Biochemist: The target is a GDP-mannose pyrophosphatase from an Omnitrophica bacterium: MKKRRVLKNIIKRRRIFNGRLIKLYSQRHRFPGGYIGDLEVVIHPGAVLIVPFLKRDKIILIRQYRPVINSYIWELPAGTLDKNESPAACAKRELIEETGYSADNYKRIGFIYPAPGYTTEKIFIFEARKLKKVEADKEEDEVIRPRVFYKKEIENLLKSGRIVDAKTICALRLARVI

The starting binder is an antibody Fv: VH: EVQLVQSGAEVKKPGASVKVSCKASGYTFTSYFIYWVRQAPGQGLEWIGEIYPPKSVGNFNEKFKSRATLTVDTSTSTAYLELSSLRSEDTAVYYCARFKDEYYWGQGTLVTVSS VL: DIQMTQSPSSLSASVGDRVTITCKASQNVDIFVAWFQQKPGKAPKGLIRSGTELLSGVPSRFSGSGSGTDFTLTISSLQPEDFATYYCQQLDNTPLTFGQGTKVEIK

In silico complex, binder last:
Amino acid sequence: MKKRRVLKNIIKRRRIFNGRLIKLYSQRHRFPGGYIGDLEVVIHPGAVLIVPFLKRDKIILIRQYRPVINSYIWELPAGTLDKNESPAACAKRELIEETGYSADNYKRIGFIYPAPGYTTEKIFIFEARKLKKVEADKEEDEVIRPRVFYKKEIENLLKSGRIVDAKTICALRLARVI
Amino acid sequence: EVQLVQSGAEVKKPGASVKVSCKASGYTFTSYFIYWVRQAPGQGLEWIGEIYPPKSVGNFNEKFKSRATLTVDTSTSTAYLELSSLRSEDTAVYYCARFKDEYYWGQGTLVTVSS
Amino acid sequence: DIQMTQSPSSLSASVGDRVTITCKASQNVDIFVAWFQQKPGKAPKGLIRSGTELLSGVPSRFSGSGSGTDFTLTISSLQPEDFATYYCQQLDNTPLTFGQGTKVEIK
């Protein structure tokens, strides 16, 4: 079937650059119909994105500084999978680390490919519910700052162009926040 | 080399509590969840819960949530499972485990609950 | 809760045989299934992670396949040391759940 042939379709893969963030490869590939061509691929271990419901109508977002665009943007809590880390384990530790909350319920509601044209990155999307605060003295971090929003506020931020992170918009839609 | 070394076998009466330790070595203890799994004699494997050492945050199988406590001591790289209100059906081998990167299991701790 | 159902519950095979064990998840778990081997009186030992990846030190006669709901562990040429009970486990969501086990007996 096609999935078995997908593994055979990658003829050769050679690492071009091994950075801290970018693992870039040249890949020789047999396309459907037999054409053989080369493409560039960024290999990525995958990521999680969490939609944390403090209440039915209240969601936690983080204000994230992003050096690549030299700006703060609003995002849902997210993190990269460690090698062979399960998405569920990653979601739990990242929620704690980025917001100071844990949740009693995590549910995977889907996944997205943010840029399948050049990266293998797959982002698993979780809802988190029954939140409890687990860091009594969590101080604001100048790089990452959690904040609670009502669903209506999130809708307004989207309309005004103040939420621009693609994975966040996708997850808010999948979780029916918007 | 990564090792998870557990405390020795225990014999308890119904209604008592037991505390099983799991000492980790050979890796950065605070970077990995510790999982707890048990196996009754002749039976399969059953997940009890997990703990994230940096924040001492545990998640539990609902079956055990009211009776199980998971703790860590990061200064000694040791995780603990305490199970209270023991019953005869709690007789099992209790394992700690790590399920990220490579997978490691402790050697197991037999807990016997009998009158 | 995600139920993991293994088939068969036991089997007998000869040295050199190809052995196949299946595991079906009650809902989509993507690739997040592991396989473990357990010998009598011993702790489980990891074989496969992420559905298909061999863990360090595991002989190449072991292989895993599948994604979504249907997963397979294959031993291409059974060896005397391979008699054991085999478990699948999903790690996609909590509670983490195991299959009921498959006992492989060597004739």

How does it sit?

Structural biologist: Structures and binding changes here are all computed, with no measurement to confirm them. Numbering runs sequentially along each chain; binder residues carry VH or VL, and the rest are the target's.

VH F33, E50, Y52, K55 and V57 meet the target helix bearing K92, R93, I96 and E97. VH K100 and VL R49 reach the loop from D82 to E85, while VL CDR1 and CDR3 lie by P87, R108 and F124. This design is the current lead.

Biochemist: Does VL N28H make a better binder?

Structural biologist: No, a poorer one is predicted. VL N28, in CDR1, has a backbone-mediated hydrogen bond with R108. The bulkier histidine may disturb that, but the variant has no reliable pose to check.

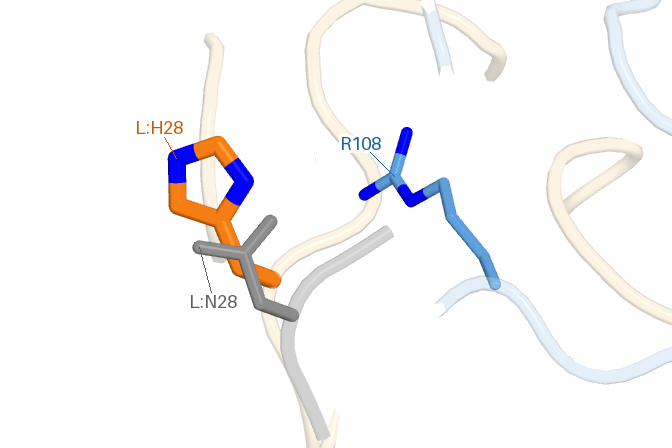
VL N28H beside R108, with the old side chain gray, the new one orange and target residues blue. In every panel, a dashed line is a polar contact in that particular model; the description keeps to bonds found in a majority of the models.

Biochemist: Should VH F33Y bind worse than the current lead?

Structural biologist: Yes, far worse in the prediction. This CDR1 phenylalanine rests against A89 and K92. Tyrosine's hydroxyl might lack room or a partner there, though its placement is uncertain.

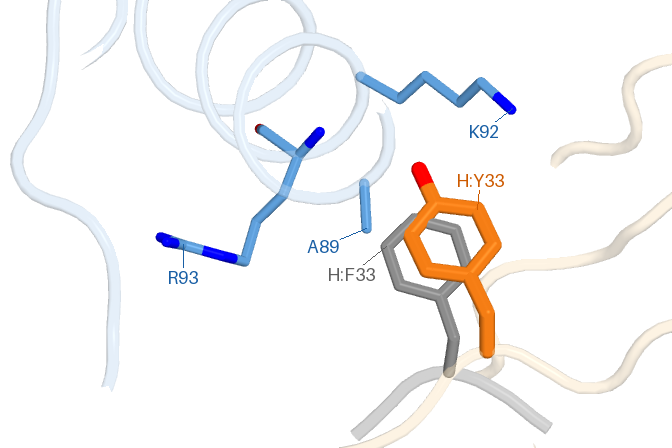
VH F33Y with target A89, K92 and R93.

Biochemist: Is the effect of VL D30Y on affinity positive, negative or null?

Structural biologist: Strongly negative, as computed. VL D30, in CDR1, forms a salt bridge with K122 and touches F124. Tyrosine trades charge for bulk, and no convincing pose emerges.

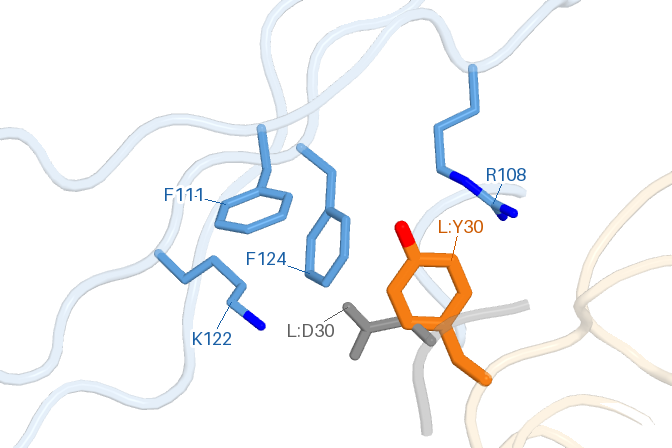
VL D30Y with target R108, F111, K122 and F124.

Biochemist: Does VH V57F strengthen, weaken or preserve binding?

Structural biologist: It weakens it greatly, by this estimate. The CDR2 valine nestles against I96 and V134. Phenylalanine is hydrophobic too, so size or shape is the likely problem, though the modelled complex is too uncertain to show a clash.

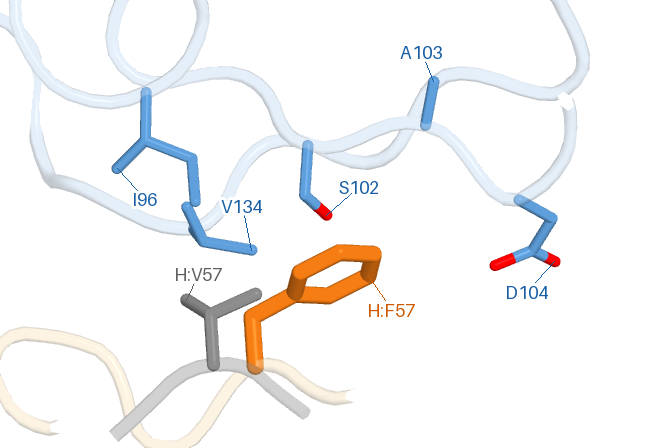
VH V57F with target I96, S102, A103, D104 and V134.

Biochemist: Could VH D101P cost the binder some grip?

Structural biologist: Yes, the predicted grip loosens sharply. VH D101 only grazes K83 and N84, and the variant's pose is unresolved, so contacts explain little. Proline restricts the backbone and could distort CDR3.

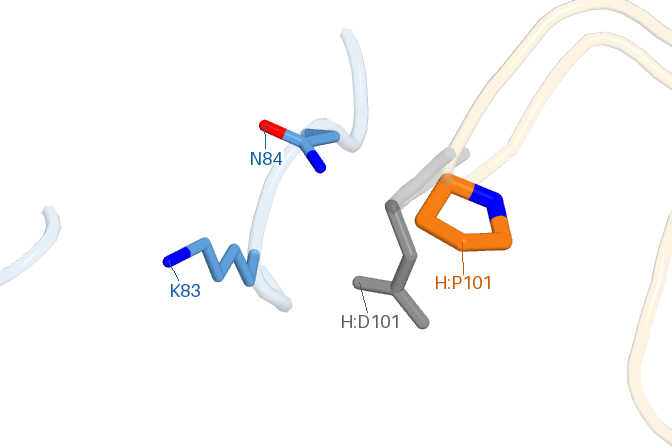
VH D101P near target K83 and N84.

Biochemist: Is the VL D30V version a better binder?

Structural biologist: No, it is predicted to be much poorer, with no dependable pose. Valine is small but cannot pair with K122 either, so tyrosine's bulk is probably not the whole story.

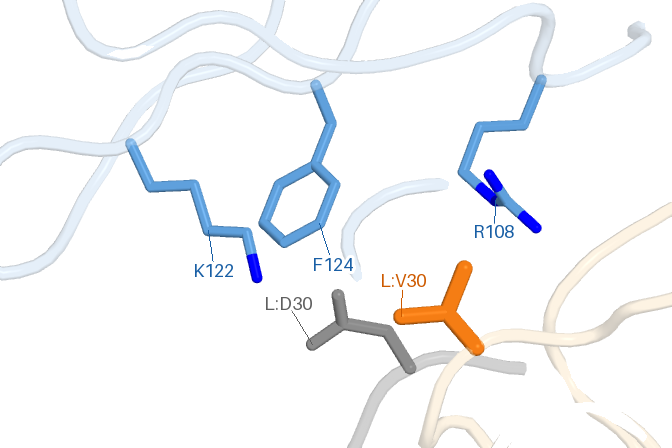
VL D30V with target R108, K122 and F124.

Biochemist: Should we expect VL F32P to bind worse?

Structural biologist: Yes, far worse by prediction. VL F32 lies against P87 and F124. Proline removes the aromatic ring and constrains the CDR1 backbone; without a trustworthy pose, this trial cannot separate those effects.

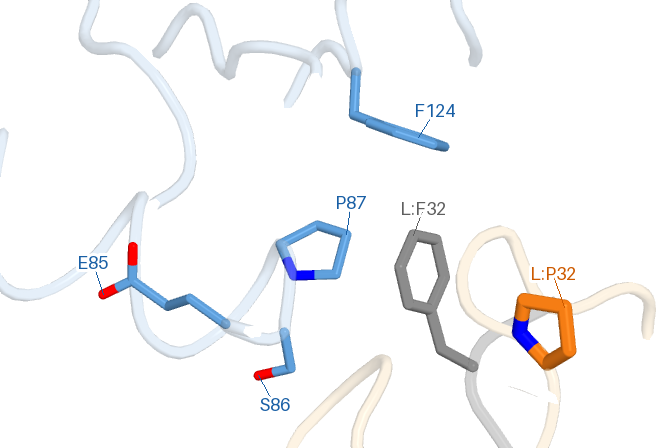
VL F32P, laid onto the earlier design's pose, with target E85, S86, P87 and F124.

Biochemist: What is the effect of VH Y52F on affinity?

Structural biologist: The computed effect is very negative. This CDR2 tyrosine leans on R93 and hydrogen-bonds to E97. The variant cannot be placed reliably, but only the hydroxyl is removed, which suggests that bond matters.

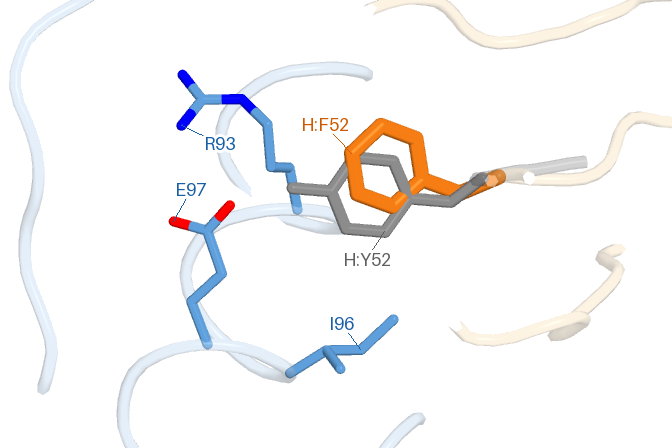
VH Y52F with target R93, I96 and E97.

Biochemist: What is your estimate for VH K55I?

Structural biologist: Greatly weakened binding is expected. This CDR2 lysine lies along I96 and makes a salt bridge with E135. Isoleucine offers hydrophobic surface without the reach or charge, plausibly why no clear pose is found.

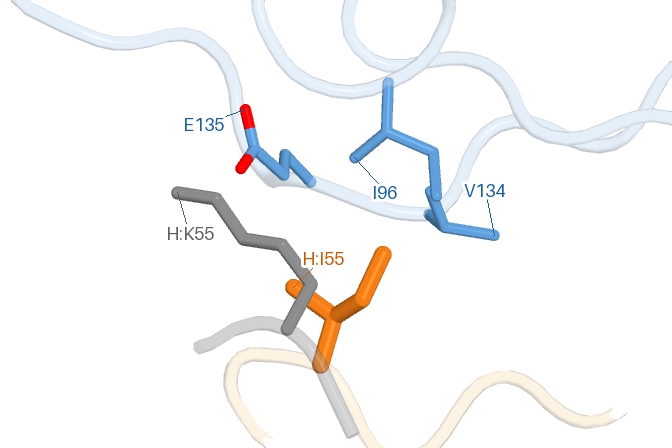
VH K55I with target I96, V134 and E135.

Biochemist: Could VH F33W loosen the grip?

Structural biologist: Yes, the modelled grip loosens, and the pose is uncertain. The spot against A89 and K92 seems to suit phenylalanine. Size alone is no explanation, since tryptophan costs less than the smaller tyrosine.

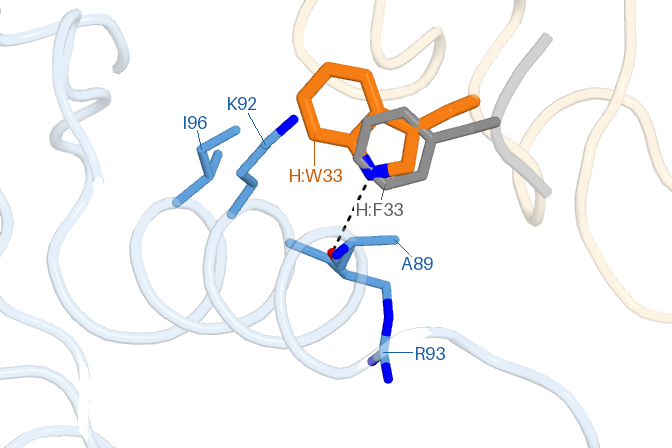
VH F33W with target A89, K92, R93 and I96.

Biochemist: Does VL E53F give a better binder?

Structural biologist: No, a much poorer one in the prediction. This CDR2 glutamate merely brushes N84, and phenylalanine yields no credible pose. The contacts do not account for so large a loss.

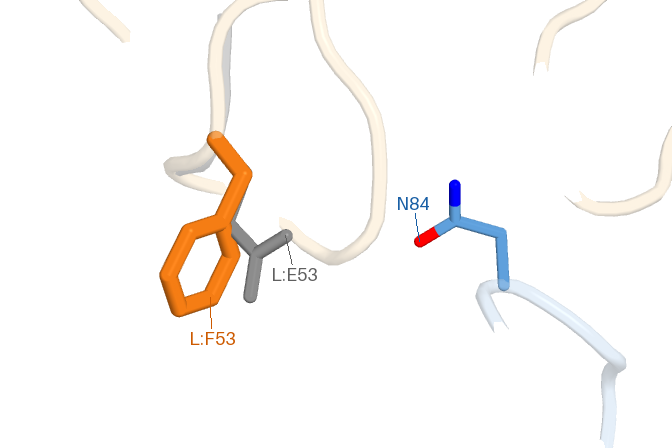
VL E53F near target N84.

Biochemist: Should VL D30M bind worse than the current lead?

Structural biologist: Yes, worse as computed, though less severely than with tyrosine or valine. Its pose is also unsettled. All three replacements remove the charge facing K122, suggesting that this design prefers an acid there.

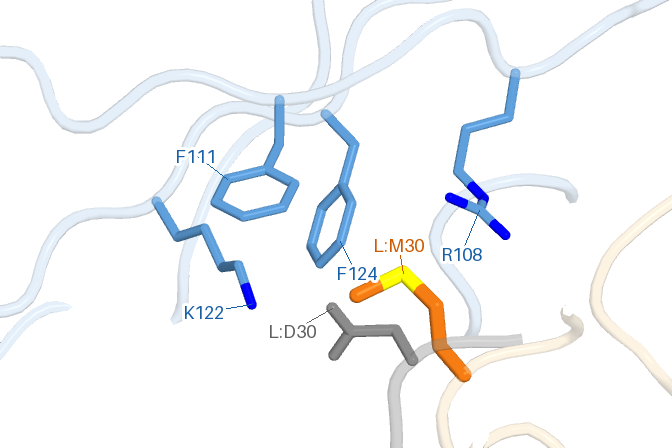
VL D30M with target R108, F111, K122 and F124.

Biochemist: Is VL N93W positive, negative or null for affinity?

Structural biologist: Negative, by prediction. This CDR3 asparagine lightly touches A88 and the strand from Y106 to R108. Tryptophan may be too large to fit, but no firm pose supports that inference.

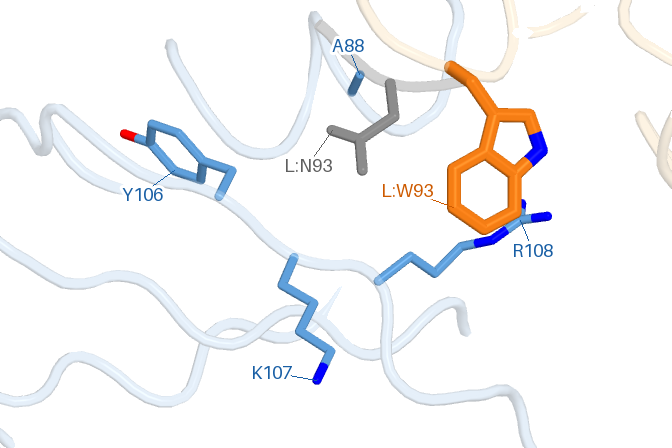
VL N93W with target A88, Y106, K107 and R108.

Biochemist: Does VL F32V strengthen, weaken or preserve binding?

Structural biologist: It strengthens it, by this estimate, and becomes the current lead. Valine keeps the contact with P87 and gives up F124. The aromatic ring is evidently dispensable, so proline's trouble may lie in its backbone. A smaller side chain might let the binder settle closer, though the contacts leave the gain unexplained.

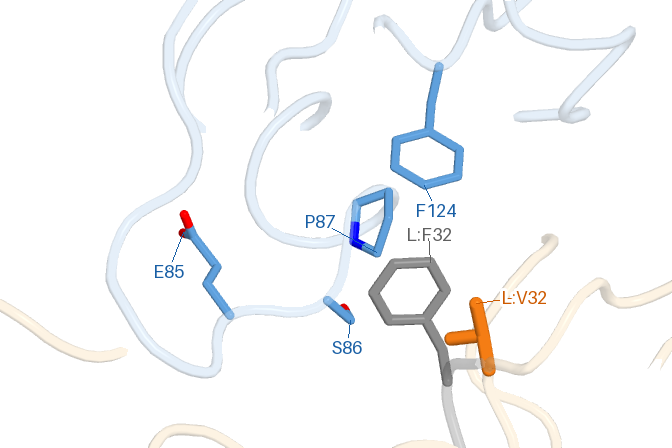
VL F32V with target E85, S86, P87 and F124.

Biochemist: Could adding VL T94S cost some grip?

Structural biologist: No, the predicted grip tightens greatly, and this becomes the current lead, keeping VL F32V. With that earlier edit present, VL T94 in CDR3 hydrogen-bonds to the backbone of D104 and Y106. Serine keeps the packing and the backbone-to-backbone bond with Y106, but exchanges the other bonds for one to K92. Losing the methyl may free the hydroxyl to reach that lysine.

Elsewhere, VL D30 loses its salt bridge with K122, VL V32 leaves P87, and VH E62 comes near the like-charged D104. The gain apparently outweighs these changes.

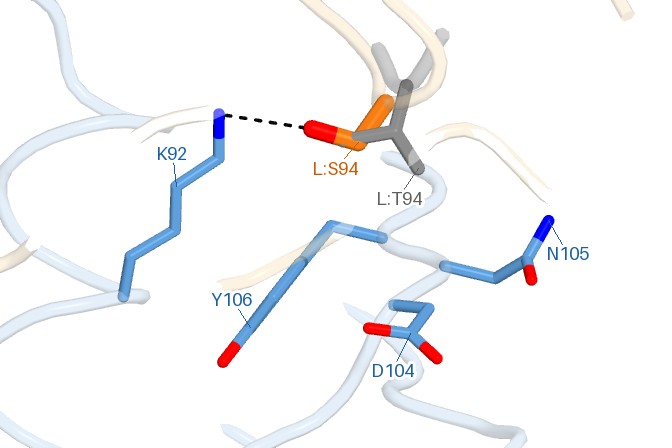
VL T94S with target K92, D104, N105 and Y106.

Biochemist: Is the VL P95N version a better binder than the current lead?

Structural biologist: No, it is predicted to be far poorer, so the edit is dropped. This CDR3 proline only skims N105, and asparagine makes no stable contact. VL S94 gains backbone-mediated bonds with K92 and Y106, and VH F33 gains contact with A89. However, VH Y52 leaves I96, and the backbone-mediated bonds of VH G58 with K132 and VH F60 with D104 disappear. Proline probably holds a loop shape that helps seat both chains.

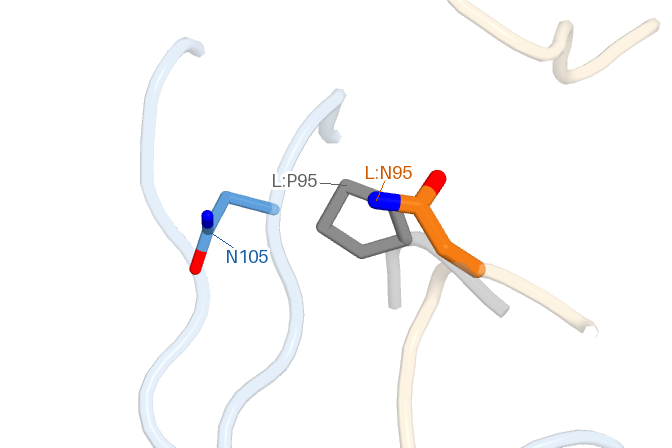
VL P95N near target N105.

Biochemist: Which design is best overall?

Structural biologist: The one carrying VL F32V and VL T94S, with a confidently modelled interface and far better predicted binding than the start: VH: EVQLVQSGAEVKKPGASVKVSCKASGYTFTSYFIYWVRQAPGQGLEWIGEIYPPKSVGNFNEKFKSRATLTVDTSTSTAYLELSSLRSEDTAVYYCARFKDEYYWGQGTLVTVSS VL: DIQMTQSPSSLSASVGDRVTITCKASQNVDIVVAWFQQKPGKAPKGLIRSGTELLSGVPSRFSGSGSGTDFTLTISSLQPEDFATYYCQQLDNSPLTFGQGTKVEIK

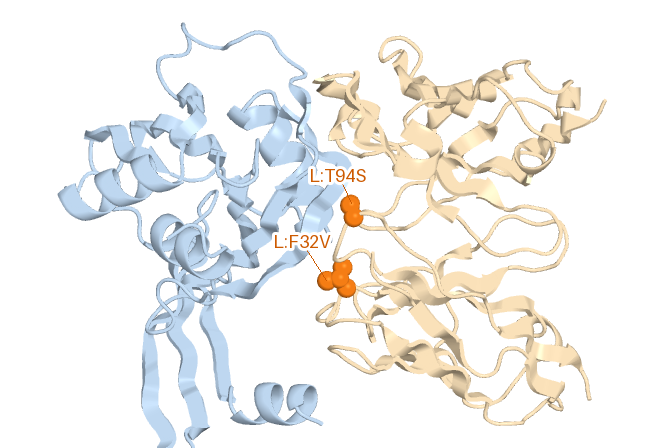
The whole final complex, target pale blue and binder pale orange, with side chains that differ from the start as orange spheres.

Biochemist: What does this target want from a binder?

Structural biologist: Along the helix, the predictions favor phenylalanine at VH 33 against K92 and R93, tyrosine at VH 52 bonding to E97, lysine at VH 55 pairing with E97 and E135, and compact valine at VH 57 against I96 and V134. On VL they favor valine at 32, serine at 94 reaching K92 and Y106, and proline at 95.

Near R108 they favor keeping the small polar VL N28, D30 and N93, although the K122 salt bridge itself appears dispensable in the best design. The modelled interface also pairs VH E50 with K92, VH K65 with D104, VH K100 with D82 and E85, and VL D92 with R108, but no trial tests those.

They disfavor larger rings at VH 33, aromatics at VH 57 or VL 28, 30, 53 and 93, new prolines at VH 101 or VL 32, and swapping the tested charges for hydrophobic side chains. Even a position that scarcely touches the target can be costly to change.